User: How can a nanobody grip a surface where acidic and polar side chains sit beside hydrophobic ones, across helices and loops? The target is UPF0235 protein Poly24_46580 from Pirellulaceae.

Target: MIETTPRENQLIFAIHVSAGSRRNEVGGQHDGALRVAVTQAPEKGKANAAIIKLLAKTLGISKSQLEIISGDTHRRKTIAASQIDPHEIDQQLQTLSTKG

Starting nanobody: QVQLVESGGGLVQAGGSLRLSCAASGFTISDYRMAWFRRAPGKEREFVAAIKGYYGWTYYADSVKGRFTISRDHAKNTVSLQMNSLRPEDTAVYYCAAGSYGIIRSSVAEYYKYWGQGTRVTVSA

The predicted pose of the binder on its target:
């Protein structure tokens, strides 16, 4: 299961990132964090932008609704999804966690 | 010019099935959150089901979970609602609606910009 923290119109959750991967992918879990793979190199900024773009596409929301709020330089990053229904996004995350 | 046109409504006995279809023109349904709402006589619109995003995430009102299935056909630019195990309380005019990905939640009608004219479903006892 993905560990999540709901707030008013917001959901906080962790991701576990693999940069420089063969493919962009979202699915599976690692220690309560959603696994996210991007093809961009691990350089700060490049991978982070690709992560936000991939998550937005995967969750069916806008990039502006997602923010990395901690772990900018770490594999484990904390994400805030804002201006969303936390129940809808939590259900999507739990479904994705089983796709590993 | 954006247009949503529903079809497939009709009269059916309780326990029966119907499949509604919504044809979209003037936009690509994959770029929108697509939904079905319904209005029973004398009542306000209520949320039935929604589908969004590249992966086709689905959401259902509790009253229809396990009985209704929303789906999309991107080639035909259509959204469908398969309604099984129909009950008299499902009697309503059913509306197709479209809203952007940026809307906060699927179940709030005010967030949907485009609406069809509706197709009537009557479920007899």
């Amino acid at each position: 299961m993905i560990e999540t923290t709901p707030r008013e119109n917001q959901l906080i959750f962790a991701i576990h990132v693999s940069a420089g991967s063969r493919r962009n992918e979202v699915g599976g879990q690692h220690d309560g964090a959603l696994r996210v793979a991007v093809t961009q190199a691990p350089e700060k900024g490049k991978a982070n932008a690709a992560i936000i773009k991939l998550l937005a596409k995967t969750l069916g929301i806008s990039k502006s609704q997602l923010e990395i709020i901690s772990g900018d330089t770490h594999r484990r990053k904390t994400i805030a999804a804002s201006q969303i229904d936390p129940h809808e996004i939590d259900q999507q995350l739990q479904t994705l966690s089983t796709k590993g | 010019q954006v247009q949503l046109v529903e079809s497939g409504g009709g009269l059916v006995q309780a326990g029966g099935s119907l499949r509604l279809s919504c044809a979209a023109s003037g936009f690509t349904i994959s770029d929108y959150r697509m939904a079905w709402f319904r209005r029973a006589p004398g009542k306000e619109r209520e949320f039935v089901a929604a589908i969004k995003g590249y992966y086709g995430w689905t959401y259902y009102a509790d009253s229809v979970k396990g009985r209704f299935t929303i789906s999309r056909d991107h080639a035909k630019n259509t959204v469908s609602l398969q309604m099984n195990s129909l009950r008299p309380e499902d009697t309503a005019v059913y509306y197709c609606a479209a809203g952007s990905y940026g809307i906060i939640r699927s179940s709030v009608a005010e967030y949907y910009k485009y609406w069809g004219q509706g197709t009537r479903v009557t479920v007899s006892a």

Model: It has to cover nonpolar surface while finding partners for the polar groups it buries. All structures and outcomes here are computed, not measured, so real binding may differ. Numbering is sequential along each chain, with no antibody scheme.

User: Taking the start as the running best, what about serine in place of Arg33, tryptophan in place of Tyr101 and serine in place of Gly102?

Model: Arg33 in CDR1 forms a salt bridge with target Glu88. In CDR3, Tyr101 rests on target Gly60 and Ile61, while Gly102 grazes target Ser62, Gln65 and Gln83. The predicted effect is strongly negative. No reliable pose emerges; losing the salt bridge may contribute, but the mutations cannot be separated.

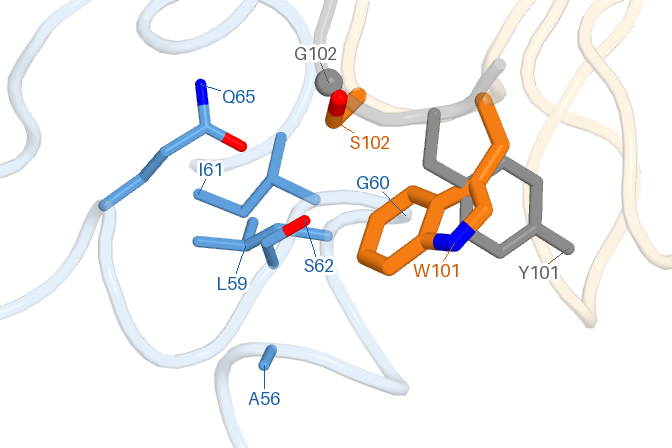
Tryptophan in place of Tyr101 and serine in place of Gly102, overlaid on the earlier pose near target Gly60 and Ile61, with old side chains gray, new ones orange and target residues blue. Only one of the repeated predictions is pictured each time, with dashes for its possible hydrogen bonds; the discussion ignores those that don't recur across predictions.

User: And serine in place of Tyr55?

Model: This CDR2 tyrosine only brushes target Thr58. The mutant is expected to be a much weaker binder. It cannot be placed reliably, which that light contact does not explain.

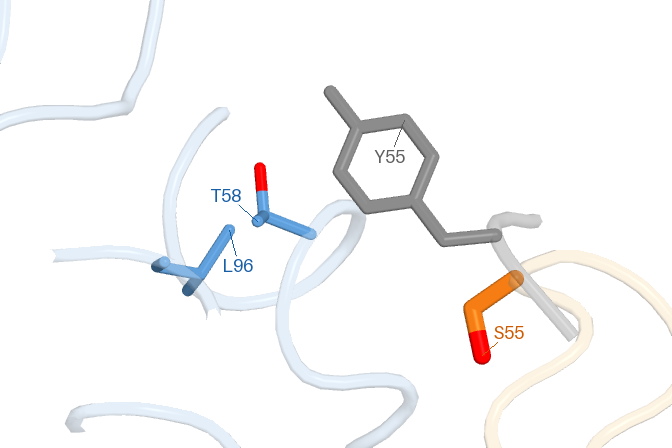
Serine in place of Tyr55, overlaid on the earlier pose near target Thr58 and Leu96.

User: What does aspartate in place of Tyr59 do?

Model: Tyr59 in CDR2 lies against Glu88 and Gln92 on a target helix, hydrogen bonding to the latter. The predicted effect is sharply negative, with no dependable pose. Aspartate probably sacrifices ring packing and repels Glu88.

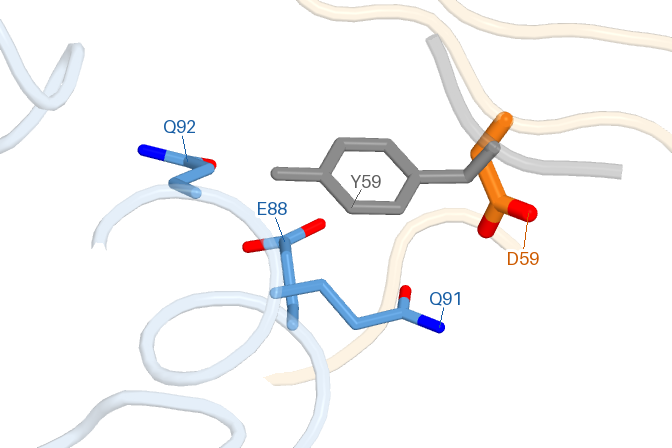
Aspartate in place of Tyr59, near target Glu88, Gln91 and Gln92.

User: How about asparagine in place of Tyr55?

Model: This again removes the ring skimming target Thr58. A much weaker binder is expected, and its placement is uncertain. Perhaps the ring supports the loop's shape in a way small polar residues cannot.

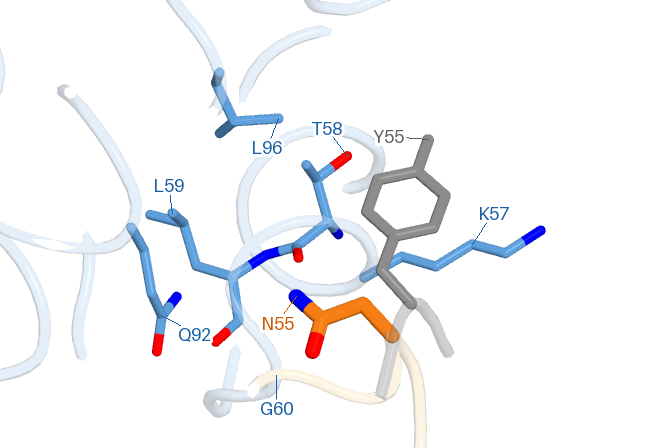
Asparagine in place of Tyr55, overlaid on the earlier pose near target Thr58 and Leu96.

User: Valine in place of Trp57?

Model: Trp57 in CDR2 hydrogen bonds to the target's Thr58 backbone and covers its helical Gln92, Thr95 and Leu96. The predicted effect is heavily negative. No convincing complex results, plausibly because valine is too small to span that patch.

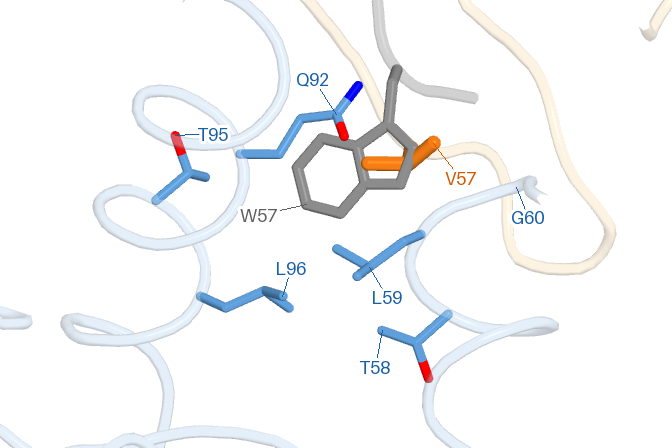
Valine in place of Trp57, near target Thr58, Gln92, Thr95 and Leu96.

User: What of aspartate in place of Tyr55, isoleucine in place of Tyr59 and arginine in place of Ser106?

Model: Tyr55 brushes target Thr58, and Tyr59 meets target Glu88 and Gln92. Ser106 in CDR3 hydrogen bonds to Glu88 through both backbone and side chain. This mutant is expected to be a far weaker binder and has no reliable pose. Lost rings or crowding by arginine could be responsible.

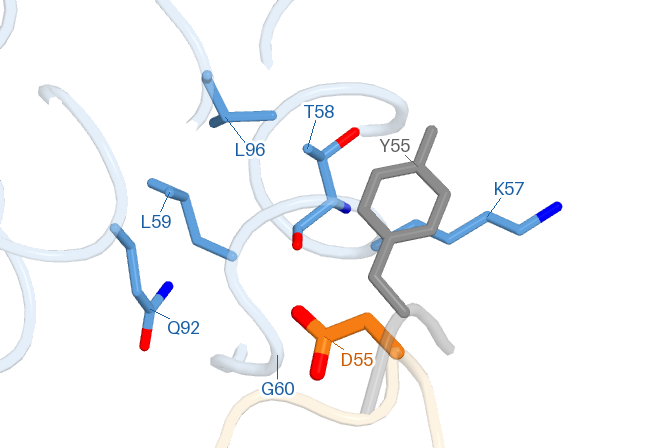
Aspartate in place of Tyr55, overlaid on the earlier pose near target Thr58 and Leu96.

User: And serine in place of Arg33, arginine in place of Gly53 and lysine in place of Ser106?

Model: Arg33 and Ser106 hold target Glu88, while Gly53 in CDR2 just reaches target Gly60. The predicted effect is negative, with the pose unresolved. Positive charges elsewhere may not substitute for well-placed partners of Glu88.

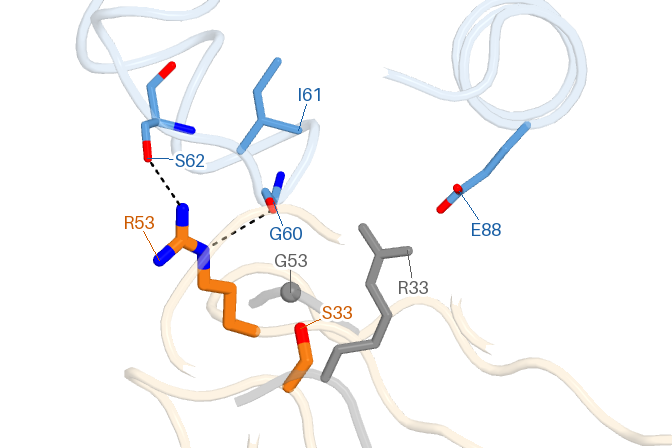
Arginine in place of Gly53 and serine in place of Arg33, near target Gly60 and Glu88.

User: What about phenylalanine in place of Tyr59?

Model: The tyrosine leans on target Glu88 and Gln92, hydrogen bonding to Gln92. The predicted effect is positive, making this the running best. Phenylalanine loses that bond but contacts target Glu88, Gln91 and Gln92, and binder Lys52 gains a hydrogen bond to the target's Leu59 backbone. The ring apparently matters more than its hydroxyl.

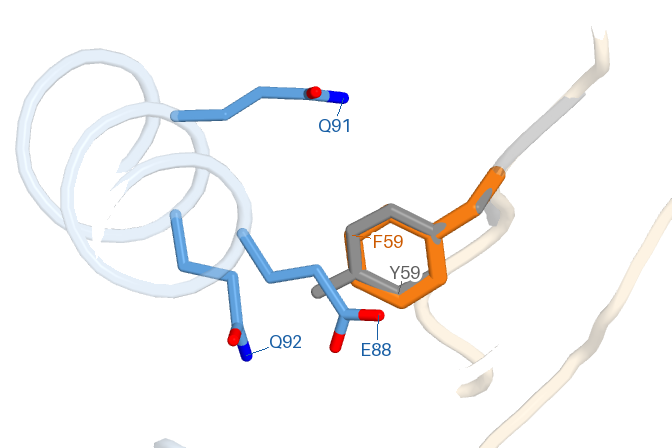
Phenylalanine in place of Tyr59, near target Glu88, Gln91 and Gln92.

User: And phenylalanine in place of Trp57?

Model: Tryptophan bonds to the target's Thr58 backbone and covers its Gln92, Thr95 and Leu96. A stronger binder is expected, so this mutation joins Phe59 in the running best. Phe57 keeps the packing without the hydrogen bond. Binder Tyr54 gains a backbone bond with target Lys57, and binder Tyr55 settles against target Leu96 and Lys99, though Lys52 loses its new bond. The smaller ring may let the loop reseat.

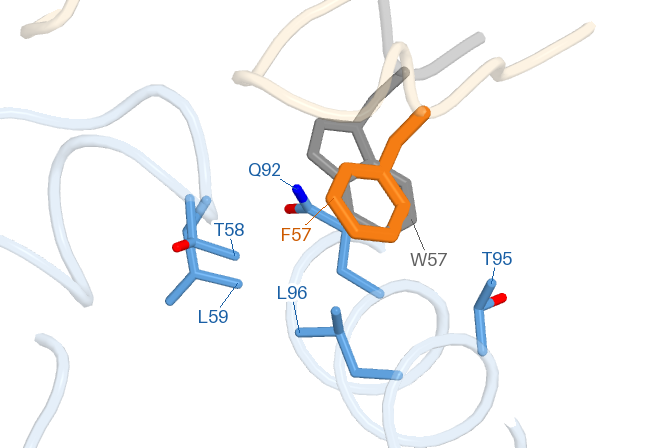
Phenylalanine in place of Trp57, near target Gln92, Thr95 and Leu96.

User: How does lysine in place of Arg33 fare?

Model: Arg33 pairs with target Glu88. The predicted effect is strongly negative. Lysine hardly reaches Glu88, and binder Ile104 loses its packing against target Gln83. Charge alone seems insufficient without arginine's length and broad hydrogen-bonding tip.

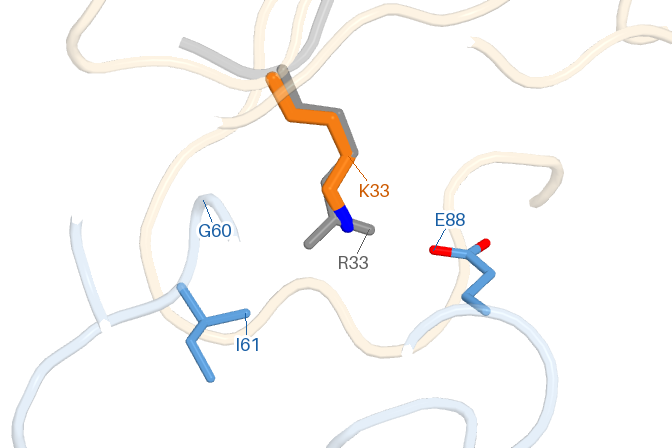
Lysine in place of Arg33, near target Glu88.

User: What about glycine in place of Tyr54, tyrosine in place of Phe57 and lysine in place of Ser106?

Model: Tyr54 in CDR2 rests on target Lys57 and makes backbone bonds with it and Thr58. Phe57 covers target Gln92, Thr95 and Leu96, and Ser106 bonds to target Glu88. The mutant is expected to be a much weaker binder, without a trustworthy pose. Loop flexibility, a buried hydroxyl or crowding could each contribute.

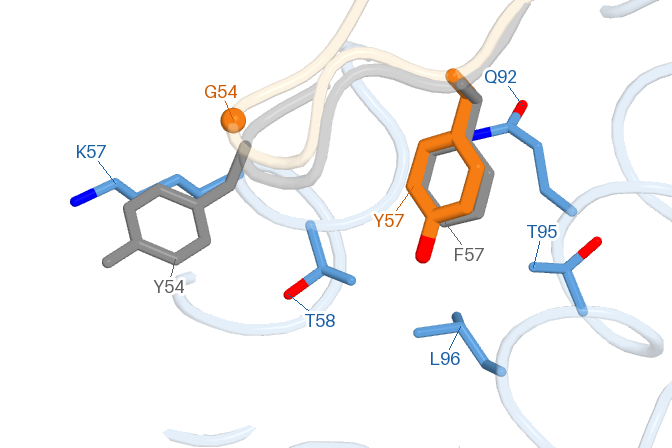
Tyrosine in place of Phe57 and glycine in place of Tyr54, near target Lys57, Thr58 and Leu96.

User: Alanine in place of Ser106?

Model: Serine engages target Glu88 through its hydroxyl and backbone. Here the predicted effect is negative. Only the backbone bond survives, suggesting that the hydroxyl helps satisfy the carboxylate.

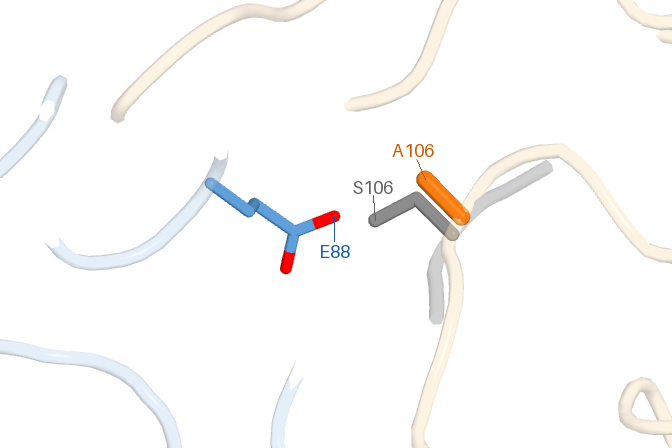
Alanine in place of Ser106, near target Glu88.

User: And aspartate in place of Phe59?

Model: The ring lies across target Glu88, Gln91 and Gln92. A far weaker binder is expected, with no settled pose. As before, lost packing and charge repulsion are likely causes.

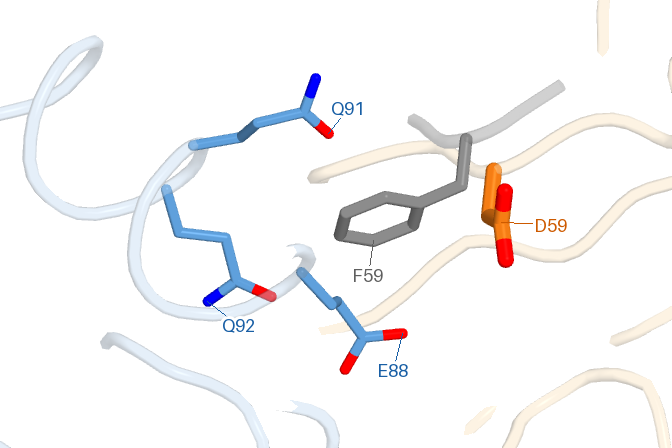
Aspartate in place of Phe59, near target Glu88, Gln91 and Gln92.

User: What does leucine in place of Phe57 do?

Model: Phe57 sits on target Gln92, Thr95 and Leu96. The predicted effect is steeply negative, leaving the placement uncertain. Together with valine's result, this suggests that the patch needs a broad, flat ring as well as hydrophobicity.

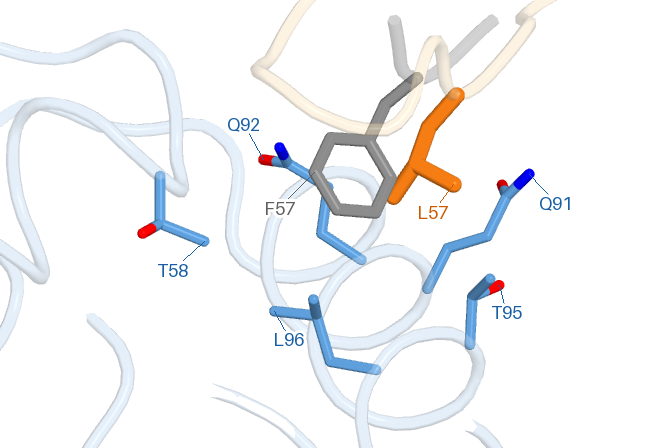
Leucine in place of Phe57, near target Gln92, Thr95 and Leu96.

User: How about tryptophan in place of Phe57, phenylalanine in place of Tyr101 and serine in place of Arg105?

Model: Phe57 covers that same patch, Tyr101 touches target Gly60 and Ile61, and Arg105 in CDR3 lies against target Asp85 in a salt bridge. The predicted effect is positive, and all three enter the running best.

Trp57 keeps the packing and restores its bond to target Thr58. Phe101 contacts target Ile61, while Ser105 touches and hydrogen bonds to Asp85. Binder Lys52 regains its bond to target Leu59, but the contacts that binder Tyr54 and Tyr55 gained with Phe57 disappear. Since phenylalanine was preferred at 57 alone, the CDR3 mutations may supply the gain, though none is isolated.

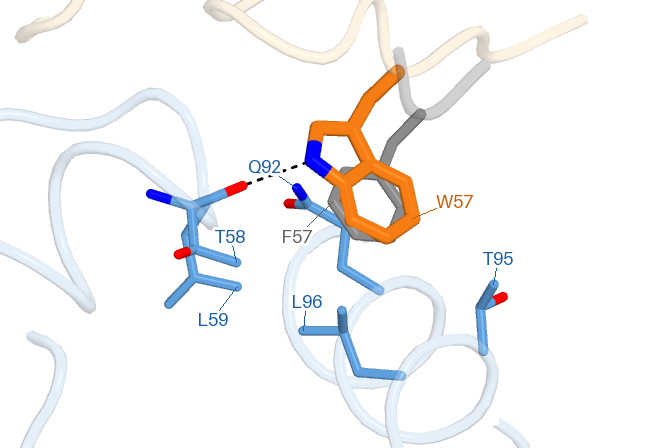
Tryptophan in place of Phe57, near target Thr58, Gln92, Thr95 and Leu96.

User: And phenylalanine in place of Lys52, aspartate in place of Tyr55 and alanine in place of Ile103?

Model: Lys52 in CDR2 forms a salt bridge with target Glu88 and hydrogen bonds to target Gln92 and the Leu59 backbone. Tyr55 rests on target Thr58, and Ile103 in CDR3 grazes target Gln65 and Gln83. This is expected to be a much weaker binder. No reliable pose appears, possibly because both the lysine's network and the tyrosine ring are gone.

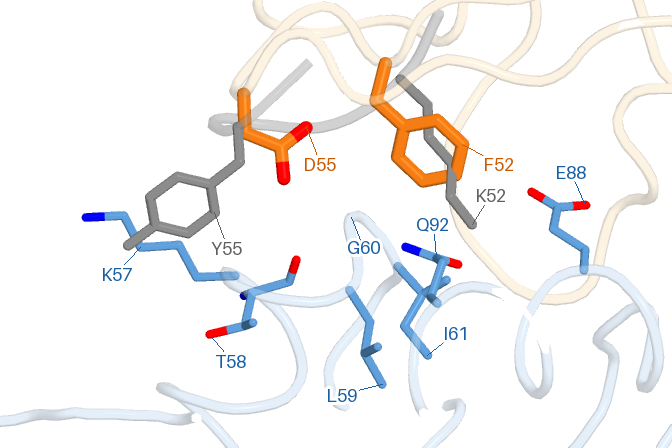
Phenylalanine in place of Lys52 and aspartate in place of Tyr55, overlaid on the earlier pose near target Thr58, Leu59, Glu88 and Gln92.

User: Which design is best overall?

Model: The one carrying Phe59, Phe101 and Ser105, with the original Trp57 restored. It is expected to be a much stronger binder than the start, and its interface is confidently predicted.

Sequence: QVQLVESGGGLVQAGGSLRLSCAASGFTISDYRMAWFRRAPGKEREFVAAIKGYYGWTFYADSVKGRFTISRDHAKNTVSLQMNSLRPEDTAVYYCAAGSFGIISSSVAEYYKYWGQGTRVTVSA

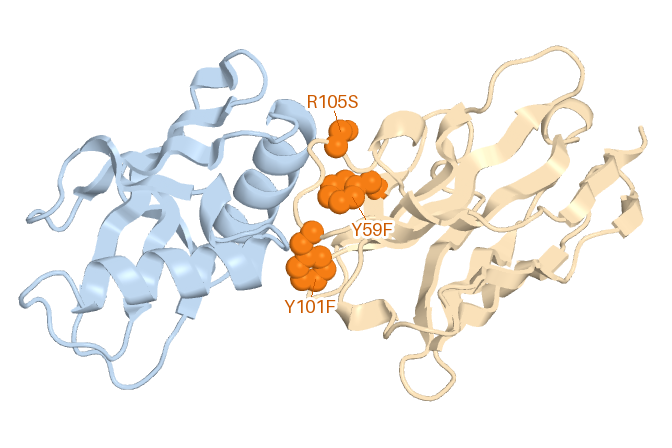
The whole final complex, with the target pale blue, the binder pale orange and side chains that differ from the start as orange spheres.

User: What does this target want from a binder?

Model: The predictions favor surrounding target Glu88 with binder Arg33, Lys52 and the hydroxyl of Ser106. Along the same helix they favor aromatic binder residues: phenylalanine at 59, and tryptophan or phenylalanine at 57, with Tyr55 retained nearby. In the best design's CDR3, Phe101 covers target Ile61, while Ile104 and Ser105 engage the target loop from Gln83 to Asp85, though their individual value is untested.

They disfavor aspartate at binder position 59, aliphatic residues at 57, small polar residues at 55, alanine at 106, and even lysine at 33.